Designing a minibinder against the central glycolytic genes regulator

The binder covers a largely hydrophobic surface of the central glycolytic genes regulator, formed by helices near the start of the target chain and another farther along. Polar side chains and the amino terminus border this patch.

Target sequence: MNYFIEIQKIIAPEISEIIEKRYSILLTIKYNQPVGRRNIAYLLDETERWVRSELDILKKQNLIKVEPQGMSVTKEGEEILNQISVYMEELKGLNMLSRELETMLGVKKVIIVPGDCEKKPEVLKEMGRKAFEYIKGYIRDNSIIAVTGGTSTMAVAENAKDLDKKEVVVVPAIGGNNGSHATQANAVAEKLAAKINASYYPLYLPQNINEEMLKTMLADPNISKVVDLIDRADIFIFGLSTFEQIAKKRKLDDEMKNNLKRKGAFAEAFGYYFNKKGEVIHKSGSIGIKIEGYGNISTVVCIAGGLIKAEAIISINKGKEKNILVIDEKVGEQIYNIGRSMNNGY

Starting minibinder, 92 residues: SSLADLIKAFIKFLKALSEAVEKGETSPEAKKRFKEFKKEFKKLKKSGDSSSEYKASKANIARAFKWLKLFIRFFLPDLAPEYDEIEDDLKN

In silico complex, binder last:
Amino acid sequence: MNYFIEIQKIIAPEISEIIEKRYSILLTIKYNQPVGRRNIAYLLDETERWVRSELDILKKQNLIKVEPQGMSVTKEGEEILNQISVYMEELKGLNMLSRELETMLGVKKVIIVPGDCEKKPEVLKEMGRKAFEYIKGYIRDNSIIAVTGGTSTMAVAENAKDLDKKEVVVVPAIGGNNGSHATQANAVAEKLAAKINASYYPLYLPQNINEEMLKTMLADPNISKVVDLIDRADIFIFGLSTFEQIAKKRKLDDEMKNNLKRKGAFAEAFGYYFNKKGEVIHKSGSIGIKIEGYGNISTVVCIAGGLIKAEAIISINKGKEKNILVIDEKVGEQIYNIGRSMNNGY
Amino acid sequence: SSLADLIKAFIKFLKALSEAVEKGETSPEAKKRFKEFKKEFKKLKKSGDSSSEYKASKANIARAFKWLKLFIRFFLPDLAPEYDEIEDDLKN
């Protein structure tokens, strides 16, 4: 326990409030730059007068710069954002919460980002940045990285940086068509490969192919090459959805929805439907990462946020000793509360 | 104890900073209390690694100084060189 932060919270809580608000402003500028004052006020849901006052302070401190096209964060402003992140983690007890969730879920690592990604989009972008900063130490020459689609995995890709590693390969972990356009696995893989200067190999496939078509397509050397890369992935990055979210997104008909509900469908990740206990109940007809090979992957990252996903995150990640879980503060608190109510007996 | 003196100096610093921030004033008092806090840290570090009390608290002190840099940067920017000295001392 850090008693210095506890003393600060008691003696000077208003300092914390000021720092949190400046964090929100700087983070908003970082992820929207170049950006104008009116748009910052809109994004923060604050008055233009208040925002102008805070921006004047940040400009005087050389944390932002103002140009005709708008405002941006300086190098010093980037540095202060990192320092605020350290402070926010201490202030909110996120390091302790991370350790509690690691123990409760039985996972390798839990990374918690301050805030609520459902209310503030920059929180999701910060989750992506932190996920990449953590996994970059596991990327080697010749690494194979498999990624799924979704806004969470796209946040990782968009916030990745060149690592000066040779012969790195990025592939989609699921073939081509989950009803999404800009955040499909192929799009995420392409973006990540571009950002880290890696090779990219797409997997374009029809939805819901039958076994005969699958055999025919796997005979194609270009498709089998990508499938082999997926099977040999060193790093796997995925997001997840609740069953309700994915049923809506994929426009499942009522018969399919009812069948999956009867089987206990609770969550979906990387082409598999899971029940509340984390057991696979159904596999979609897509080609991609195989659940049987999951245990062979050395680095596995689950990135997910939003309060409604709390139980789905538990279901998919509990007992996965290799998993690195990247979440927002709000869902982390909910997971903790759920875990404590289930373990009343200790 | 030296740790108790450090904590007392920290509290005085926080009170002075809080008052200045609430009133929107420049803070000669907060600067004074920070310099006193720095003195107490140097005294505690000088008592050294031979003290089990310091060893047990070293990680807590180091974590606190990581985020205290933020307080200096936002509210007492002209003291940044003095903070940098403390940060260097913590690495040794």
């Amino acid at each position: 326990m850090n008693y210095f932060i506890e003393i600060q919270k008691i003696i000077a809580p208003e300092i914390s409030e000021i720092i949190e608000k400046r964090y929100s402003i700087l983070l908003t500028i970082k992820y929207n730059q170049p950006v104008g004052r009116r748009n910052i006020a809109y994004l923060l849901d604050e008055t233009e007068r208040w925002v102008r006052s805070e921006l004047d302070i940040l400009k005087k401190q050389n944390l932002i710069k103002v140009e005709p096209q708008g405002m941006s964060v300086t190098k010093e402003g980037e540095e202060i954002l990192n320092q605020i992140s350290v402070y926010m983690e201490e202030l909110k007890g996120l390091n302790m919460l991370s350790r509690e969730l690691e123990t409760m879920l039985g996972v390798k690592k839990v990374i918690i980002v301050p805030g609520d990604c459902e209310k503030k989009p920059e929180v999701l972008k910060e989750m992506g940045r932190k996920a990449f900063e953590y996994i970059k130490g596991y990327i080697r020459d010749n690494s194979i990285i498999a990624v799924t689609g979704g806004t969470s995995t796209m946040a990782v890709a968009e916030n990745a940086k060149d690592l000066d590693k040779k012969e790195v390969v990025v592939v989609p972990a699921i073939g081509g068509n989950n009803g999404s356009h800009a955040t499909q696995a192929n799009a995420v893989a392409e973006k990540l490969a571009a950002k880290i200067n890696a090779s990219y190999y797409p997997l374009y496939l029809p939805q819901n192919i039958n076994e005969e078509m699958l055999k025919t397509m796997l005979a194609d050397p270009n498709i089998s090459k990508v499938v082999d890369l997926i099977d040999r992935a060193d790093i796997f990055i995925f997001g997840l959805s609740t069953f309700e979210q994915i049923a809506k997104k994929r426009k499942l008909d009522d018969e399919m929805k009812n069948n999956l509900k009867r089987k206990g469908a609770f969550a979906e990740a990387f082409g598999y439907y899971f029940n509340k206990k984390g057991e696979v109940i159904h596999k979609s007809g897509s080609i991609g990462i195989k659940i049987e090979g999951y245990g062979n992957i050395s680095t596995v990252v689950c990135i997910a946020g939003g309060l409604i996903k709390a139980e789905a995150i538990i279901s998919i990640n509990k007992g996965k000793e290799k998993n690195i879980l990247v979440i927002d503060e709000k869902v982390g608190e909910q997971i903790y509360n759920i875990g404590r109510s289930m373990n009343n007996g200790y | 104890s030296s740790l108790a003196d450090l904590i007392k100096a920290f509290i005085k610093f926080l009170k002075a900073l809080s008052e200045a921030v609430e009133k929107g004033e420049t803070s000669p008092e907060a600067k004074k209390r920070f310099k006193e806090f720095k003195k107490e840290f140097k005294k505690l570090k000088k008592s050294g690694d031979s003290s089990s009390e310091y060893k047990a608290s070293k990680a807590n002190i180091a974590r606190a100084f990581k985020w205290l840099k933020l307080f200096i940067r936002f509210f007492l920017p002209d003291l940044a060189p003095e903070y940098d000295e403390i940060e260097d001392d913590l690495k040794n």

The binder meets this surface with helices 1 and 3. All structures and binding changes here are computed, with nothing measured in the lab. Each design is compared with the working design, the best so far, and its edits carry forward only if it improves on it.

What is the consequence of K69Y+L70W for target engagement?

Result: Much weaker predicted engagement. On binder helix 3, Leu70 lies against target Ile19, Ile80, Gln83, Ile84 and Tyr87. Tryptophan adds a hydrogen bond to Gln83 but packs against only Ile80 and Gln83, suggesting that it is too bulky to settle into this hydrophobic site. Binder Tyr69 loses the lysine's faint contact with target Gln83.

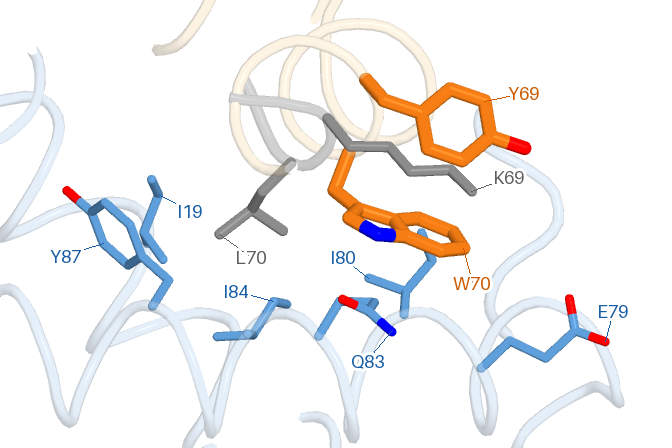
K69Y+L70W near target Ile19, Ile80, Gln83 and Tyr87, with old side chains gray, new ones orange and target residues blue. Only one of the repeated predictions is pictured each time, with dashes for its possible hydrogen bonds; the text counts only contacts that most of the models share.

Judge L6Y+R63Y: does binding drop?

Result: Yes, predicted binding drops sharply. On helix 3, Arg63 only grazes the target, whereas Tyr63 meets target Asn2 and Phe4 and hydrogen-bonds to Glu90. On helix 1, however, Tyr6 finds no lasting partner, and binder Ile7, Phe10 and Ile11 each lose packing. The local gain may come at that helix's expense.

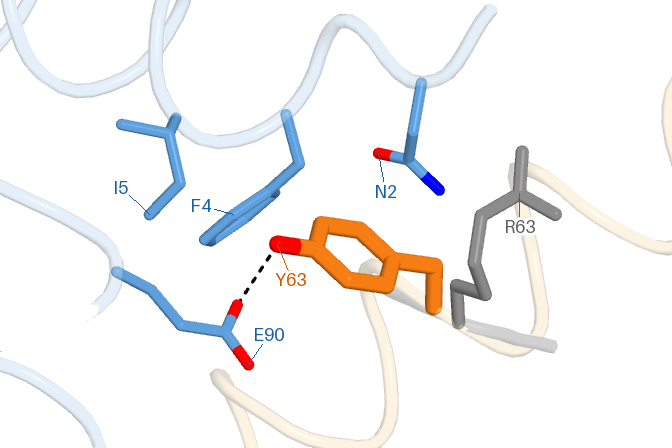
R63Y near target Asn2, Phe4 and Glu90, with the old binder laid onto the new pose.

Is I61M+F74Y predicted to improve on the working design?

Result: No, it is a large step backward. On helix 3, Ile61 rests on target Phe4, and Phe74 sits among target Ile19, Arg22, Leu63, Ile80 and Ile84. Burying a tyrosine hydroxyl there could be costly, but the variant cannot be placed reliably, so its contacts offer no explanation.

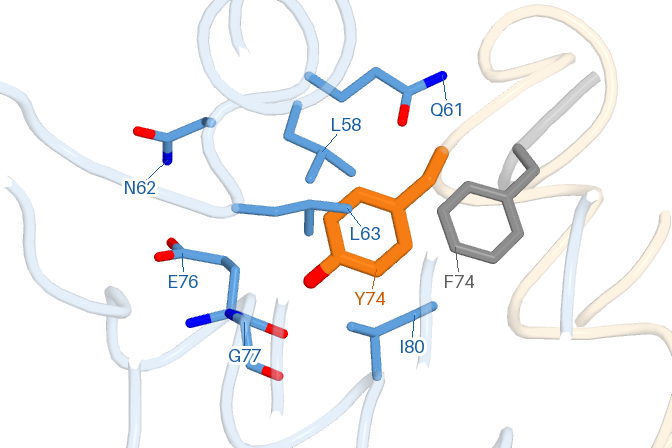
F74Y laid onto the earlier pose, near target Gln61, Leu63 and Ile80.

What is the effect of K15Y+F71V on binding?

Result: Negative, as modelled. Phe71 on helix 3 spans target Gln8, Ile15, Ile19 and Tyr87, while the short valine merely brushes the isoleucines. On helix 1, Tyr15 meets target Ile11 just as lysine does. The missing ring is therefore the likelier cause.

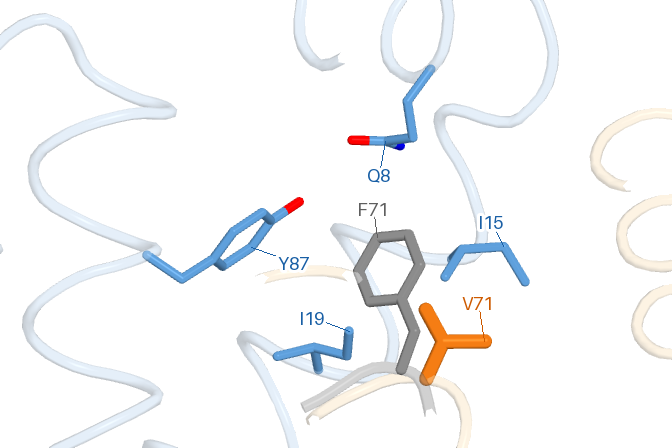
F71V near target Gln8, Ile15, Ile19 and Tyr87.

Which label fits I11A+F75M: beneficial, detrimental or neutral?

Result: Detrimental to predicted binding. Shortening binder Ile11 on helix 1 leaves only a light touch on target Ile7. On helix 3, Met75 retains the phenylalanine's contacts with target Ile15 and Ile18 but loses Ile19. Both edits appear to thin the hydrophobic packing.

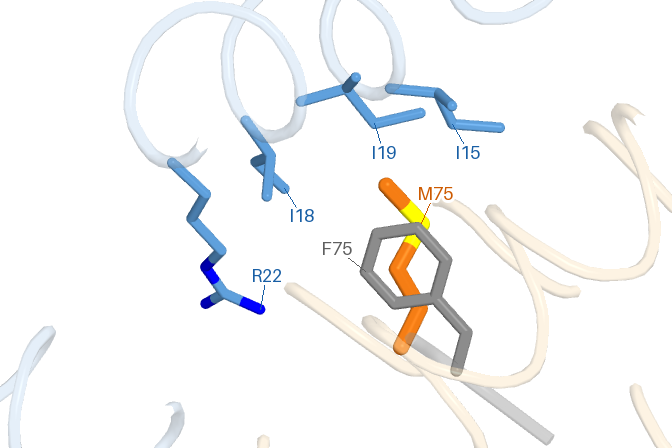
F75M near target Ile15, Ile18 and Ile19.

What do you expect N60Q+F74L to do to target engagement?

Result: Stronger predicted engagement, making this the working design. On helix 3, Asn60 touches only target Tyr3. Glutamine, one carbon longer, lies against target Asn2, Tyr3 and Phe4, and hydrogen-bonds with Asn2 and the backbone of Met1 and Tyr3. Binder Leu74 covers less surface than phenylalanine but keeps target Ile19 and the backbone hydrogen bond to Gln61. The new polar network plausibly helps, although neither edit is tested alone.

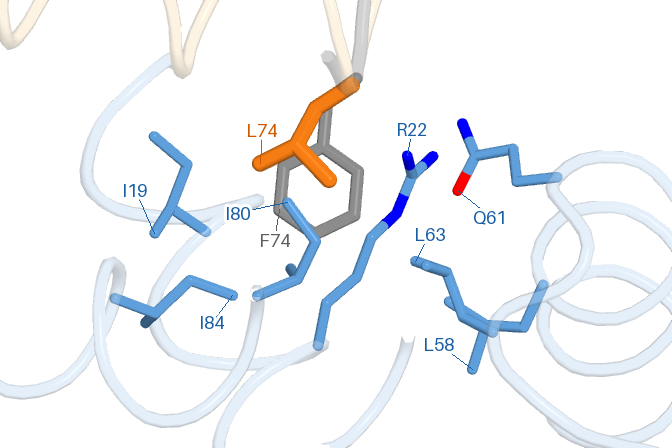
F74L near target Ile19, Gln61, Leu63 and Ile80.

Consider Q60I+W67L: does binding drop?

Result: Yes, it is predicted to drop. Isoleucine has no amide, so binder position 60 loses its hydrogen bonds and retains only target Phe4. Farther along helix 3, Leu67 keeps the tryptophan's contacts with target Ile5 and Tyr87 but trades Glu90 for Phe4. Binder Arg63 also loses a salt bridge to target Glu90. Packing seems a poor substitute for these polar contacts.

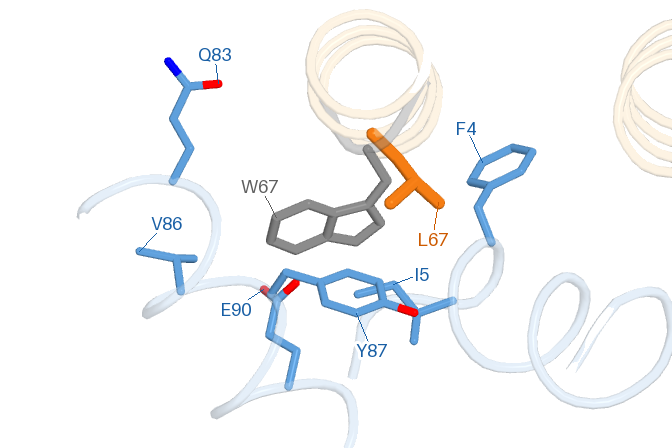
W67L near target Phe4, Ile5, Tyr87 and Glu90.

Would F71Y+L74I be an improvement on the working design?

Result: No, it is predicted to be far worse, with no dependable placement on the target. Binder Phe71 and Leu74 both lean on target Ile19. An added hydroxyl, or a branch close to the helix backbone, may fit poorly there, but the cause is unresolved.

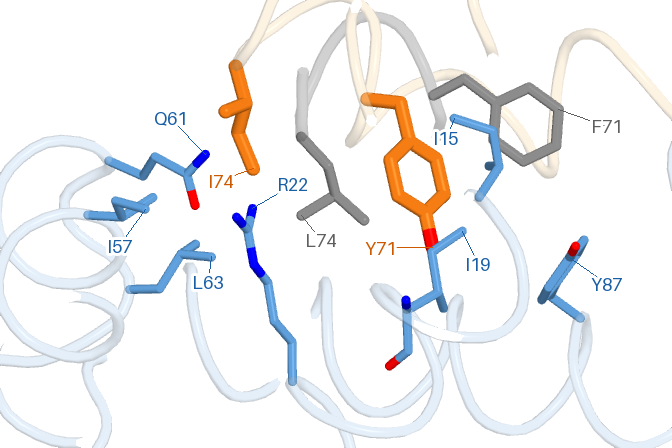
F71Y+L74I laid onto the earlier pose, near target Ile15, Ile19, Gln61 and Tyr87.

Briefly, how does L14F+L74F affect binding?

Result: The predicted effect is strongly negative, and the bound arrangement becomes uncertain. Leu14 on helix 1 fits against target Ile7, Gln8 and Ile11, where a ring may lack room. The other edit restores the Phe74 that the starting binder accommodates beside target Ile19, so suspicion falls more on position 14, without proof.

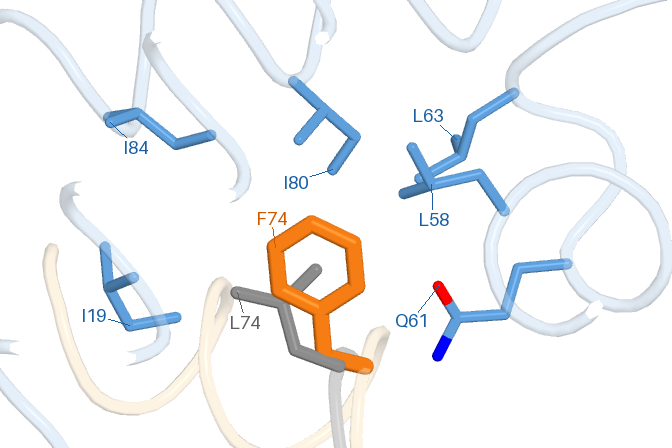
L74F near target Ile19, Leu63, Ile80 and Ile84.

Is I7V+R73T beneficial, detrimental or neutral?

Result: Neutral in the prediction, so the working design stays. On helix 1, Val7 reaches target Tyr3 and Phe4 as isoleucine does. On helix 3, Thr73 keeps target Ile80 but gives up the arginine's hydrogen bond to the Gln61 backbone. Binder Ser57 also loses its hydrogen bond to target Tyr3. With packing preserved, these bonds appear dispensable.

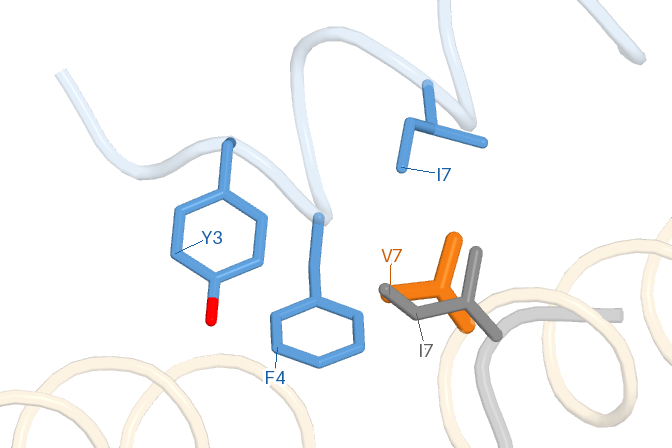
I7V near target Tyr3, Phe4 and Ile7.

What follows from L3P+Q60N for target engagement?

Result: Much weaker predicted engagement, with no trustworthy pose. Binder Leu3 only skims target Tyr3, but proline could disturb the start of helix 1. Returning to Asn60 shortens the side chain that reaches the target's amino terminus. Either change could contribute.

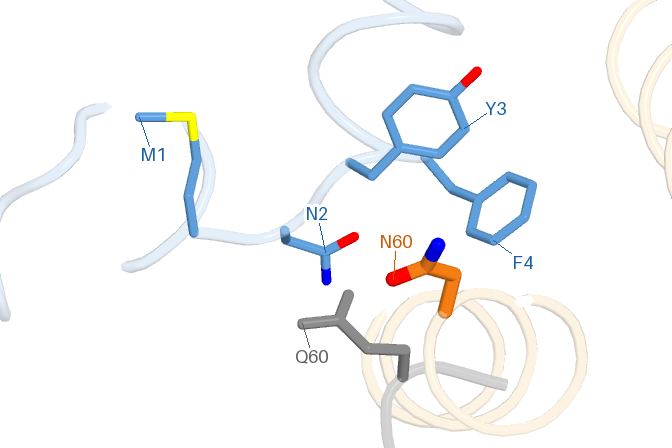
Q60N near target Met1, Asn2, Tyr3 and Phe4.

Judge W67Y+L70A: does binding fall?

Result: Yes, computed binding falls steeply. Binder Trp67 and Leu70 share target Tyr87, with the first also covering Ile5 and Glu90 and the second Ile80, Gln83 and Ile84. Smaller side chains probably leave this stretch underfilled, though the variant's position is too uncertain to confirm it.

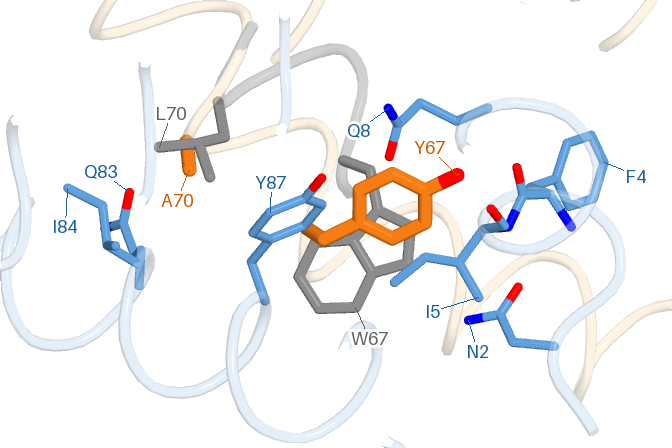
W67Y+L70A near target Ile5, Gln83, Ile84 and Tyr87.

Does Q60R+L74Y improve on the working design?

Result: No, a large setback is predicted, and no reliable complex emerges. Arginine may be unable to reproduce the hydrogen bonds of binder Gln60 at the target's terminus, since its side chain donates but does not accept them. Tyrosine brings bulk and a hydroxyl to where binder Leu74 meets target Ile19, which may also hurt.

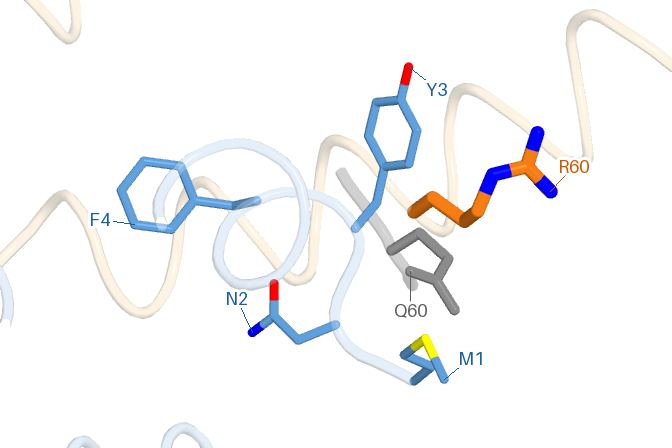
Q60R near target Met1, Asn2, Tyr3 and Phe4.

What is the effect of L3E+Q60E on binding?

Result: Negative, by prediction. Neither glutamate holds a stable target contact. Binder Leu3 has little to lose, but Gln60's network with target Met1, Asn2 and Tyr3 disappears. Glutamate has glutamine's length with a negative charge and no side-chain hydrogen bond donor, suggesting that reach alone is insufficient.

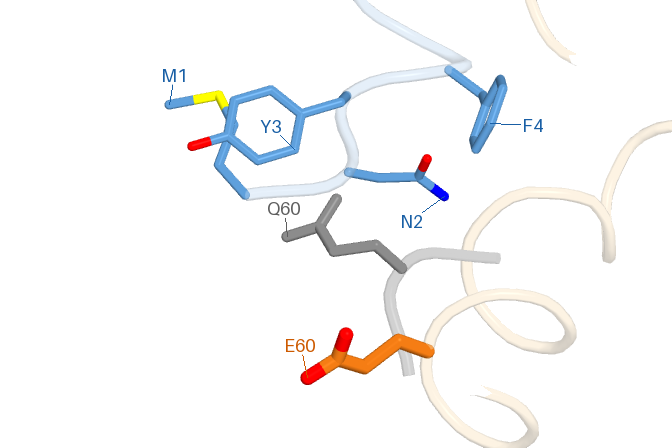
Q60E near target Met1, Asn2, Tyr3 and Phe4.

How would you label L70Y+L74I: beneficial, detrimental or neutral?

Result: Strongly detrimental, as modelled. Binder Leu70 lies against target Ile80, Gln83, Ile84 and Tyr87, and Leu74, a turn away, against target Ile19. A polar ring and altered branching could spoil that fit, but without a credible pose this remains conjecture.

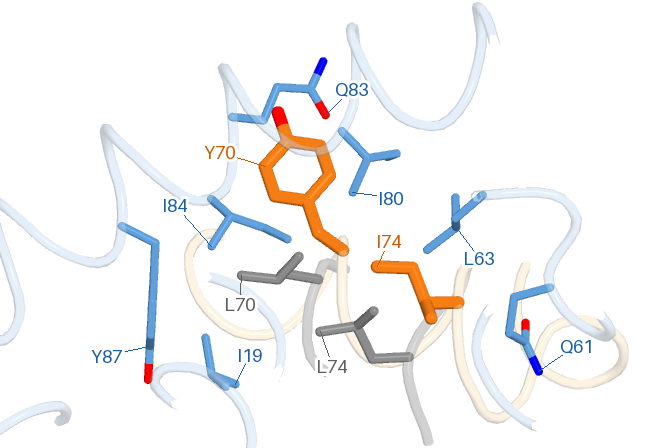
L70Y+L74I near target Ile19, Ile80, Ile84 and Tyr87.

What consequence does R63M+K66L have for target engagement?

Result: Stronger predicted engagement, and both edits join the working design. On helix 3, Met63 exchanges the arginine's salt bridge with target Glu90 for packing against Asn2 and Glu90. Binder Trp67 gains a hydrogen bond to target Asn2, and binder Leu70 regains target Ile19. An exposed salt bridge is often worth little, so closer packing may outweigh it. Leu66 loses the lysine's glancing contact with target Val86, yet could help by stabilizing the helix. Their contributions cannot be separated.

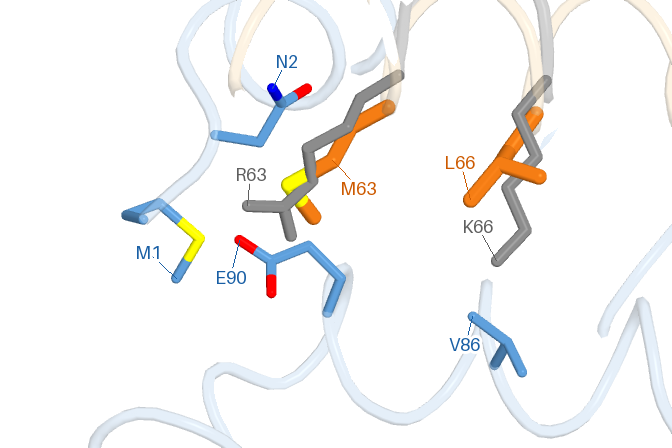
R63M+K66L near target Met1, Asn2, Val86 and Glu90.

Consider L70F+F71L: does binding drop?

Result: Yes, a large drop is predicted. Binder Phe70 keeps the leucine's partners, but Leu71 loses target Gln8 and Tyr87 and scarcely reaches Ile15 and Ile19. The hydrogen bond from binder Trp67 to target Asn2 also disappears. As with valine, an aliphatic side chain seems unable to fill Phe71's place.

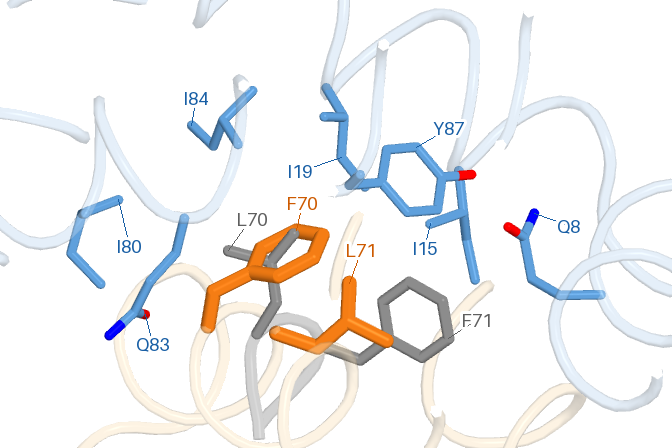
L70F+F71L near target Gln8, Ile15, Ile19, Ile84 and Tyr87.

The best design overall carries N60Q+R63M+K66L+F74L. It is predicted to bind far better than the start, with a confidently modelled interface.

Final sequence: SSLADLIKAFIKFLKALSEAVEKGETSPEAKKRFKEFKKEFKKLKKSGDSSSEYKASKAQIAMAFLWLKLFIRLFLPDLAPEYDEIEDDLKN

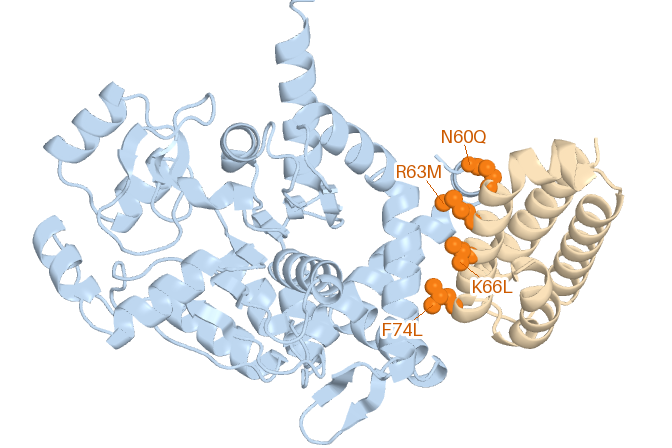
The final complex, with the target pale blue, the binder pale orange and side chains that differ from the start as orange spheres.

What does this target want from a binder? The predictions favor a closely fitted hydrophobic face on helix 3: a broad Trp67 over target Ile5 and Tyr87, phenylalanines at 71 and 75 over target Ile15 and Ile19, and leucines at 70 and 74 against target Ile19 and Ile84. On helix 1, nonpolar Phe10, Ile11 and Leu14 gather around target Ile7, while binder position 7 tolerates valine. At the target's amino terminus, they favor neutral side chains with reach: glutamine at 60 for hydrogen bonding, and methionine at 63, accompanied by Leu66, for packing.

The predictions disfavor designs that put charge at binder position 60, shrink Trp67, resize Leu70, replace Phe71, or place tyrosine or isoleucine at 74. Because the edits always come in pairs, these preferences are inferences, best supported where different designs point the same way.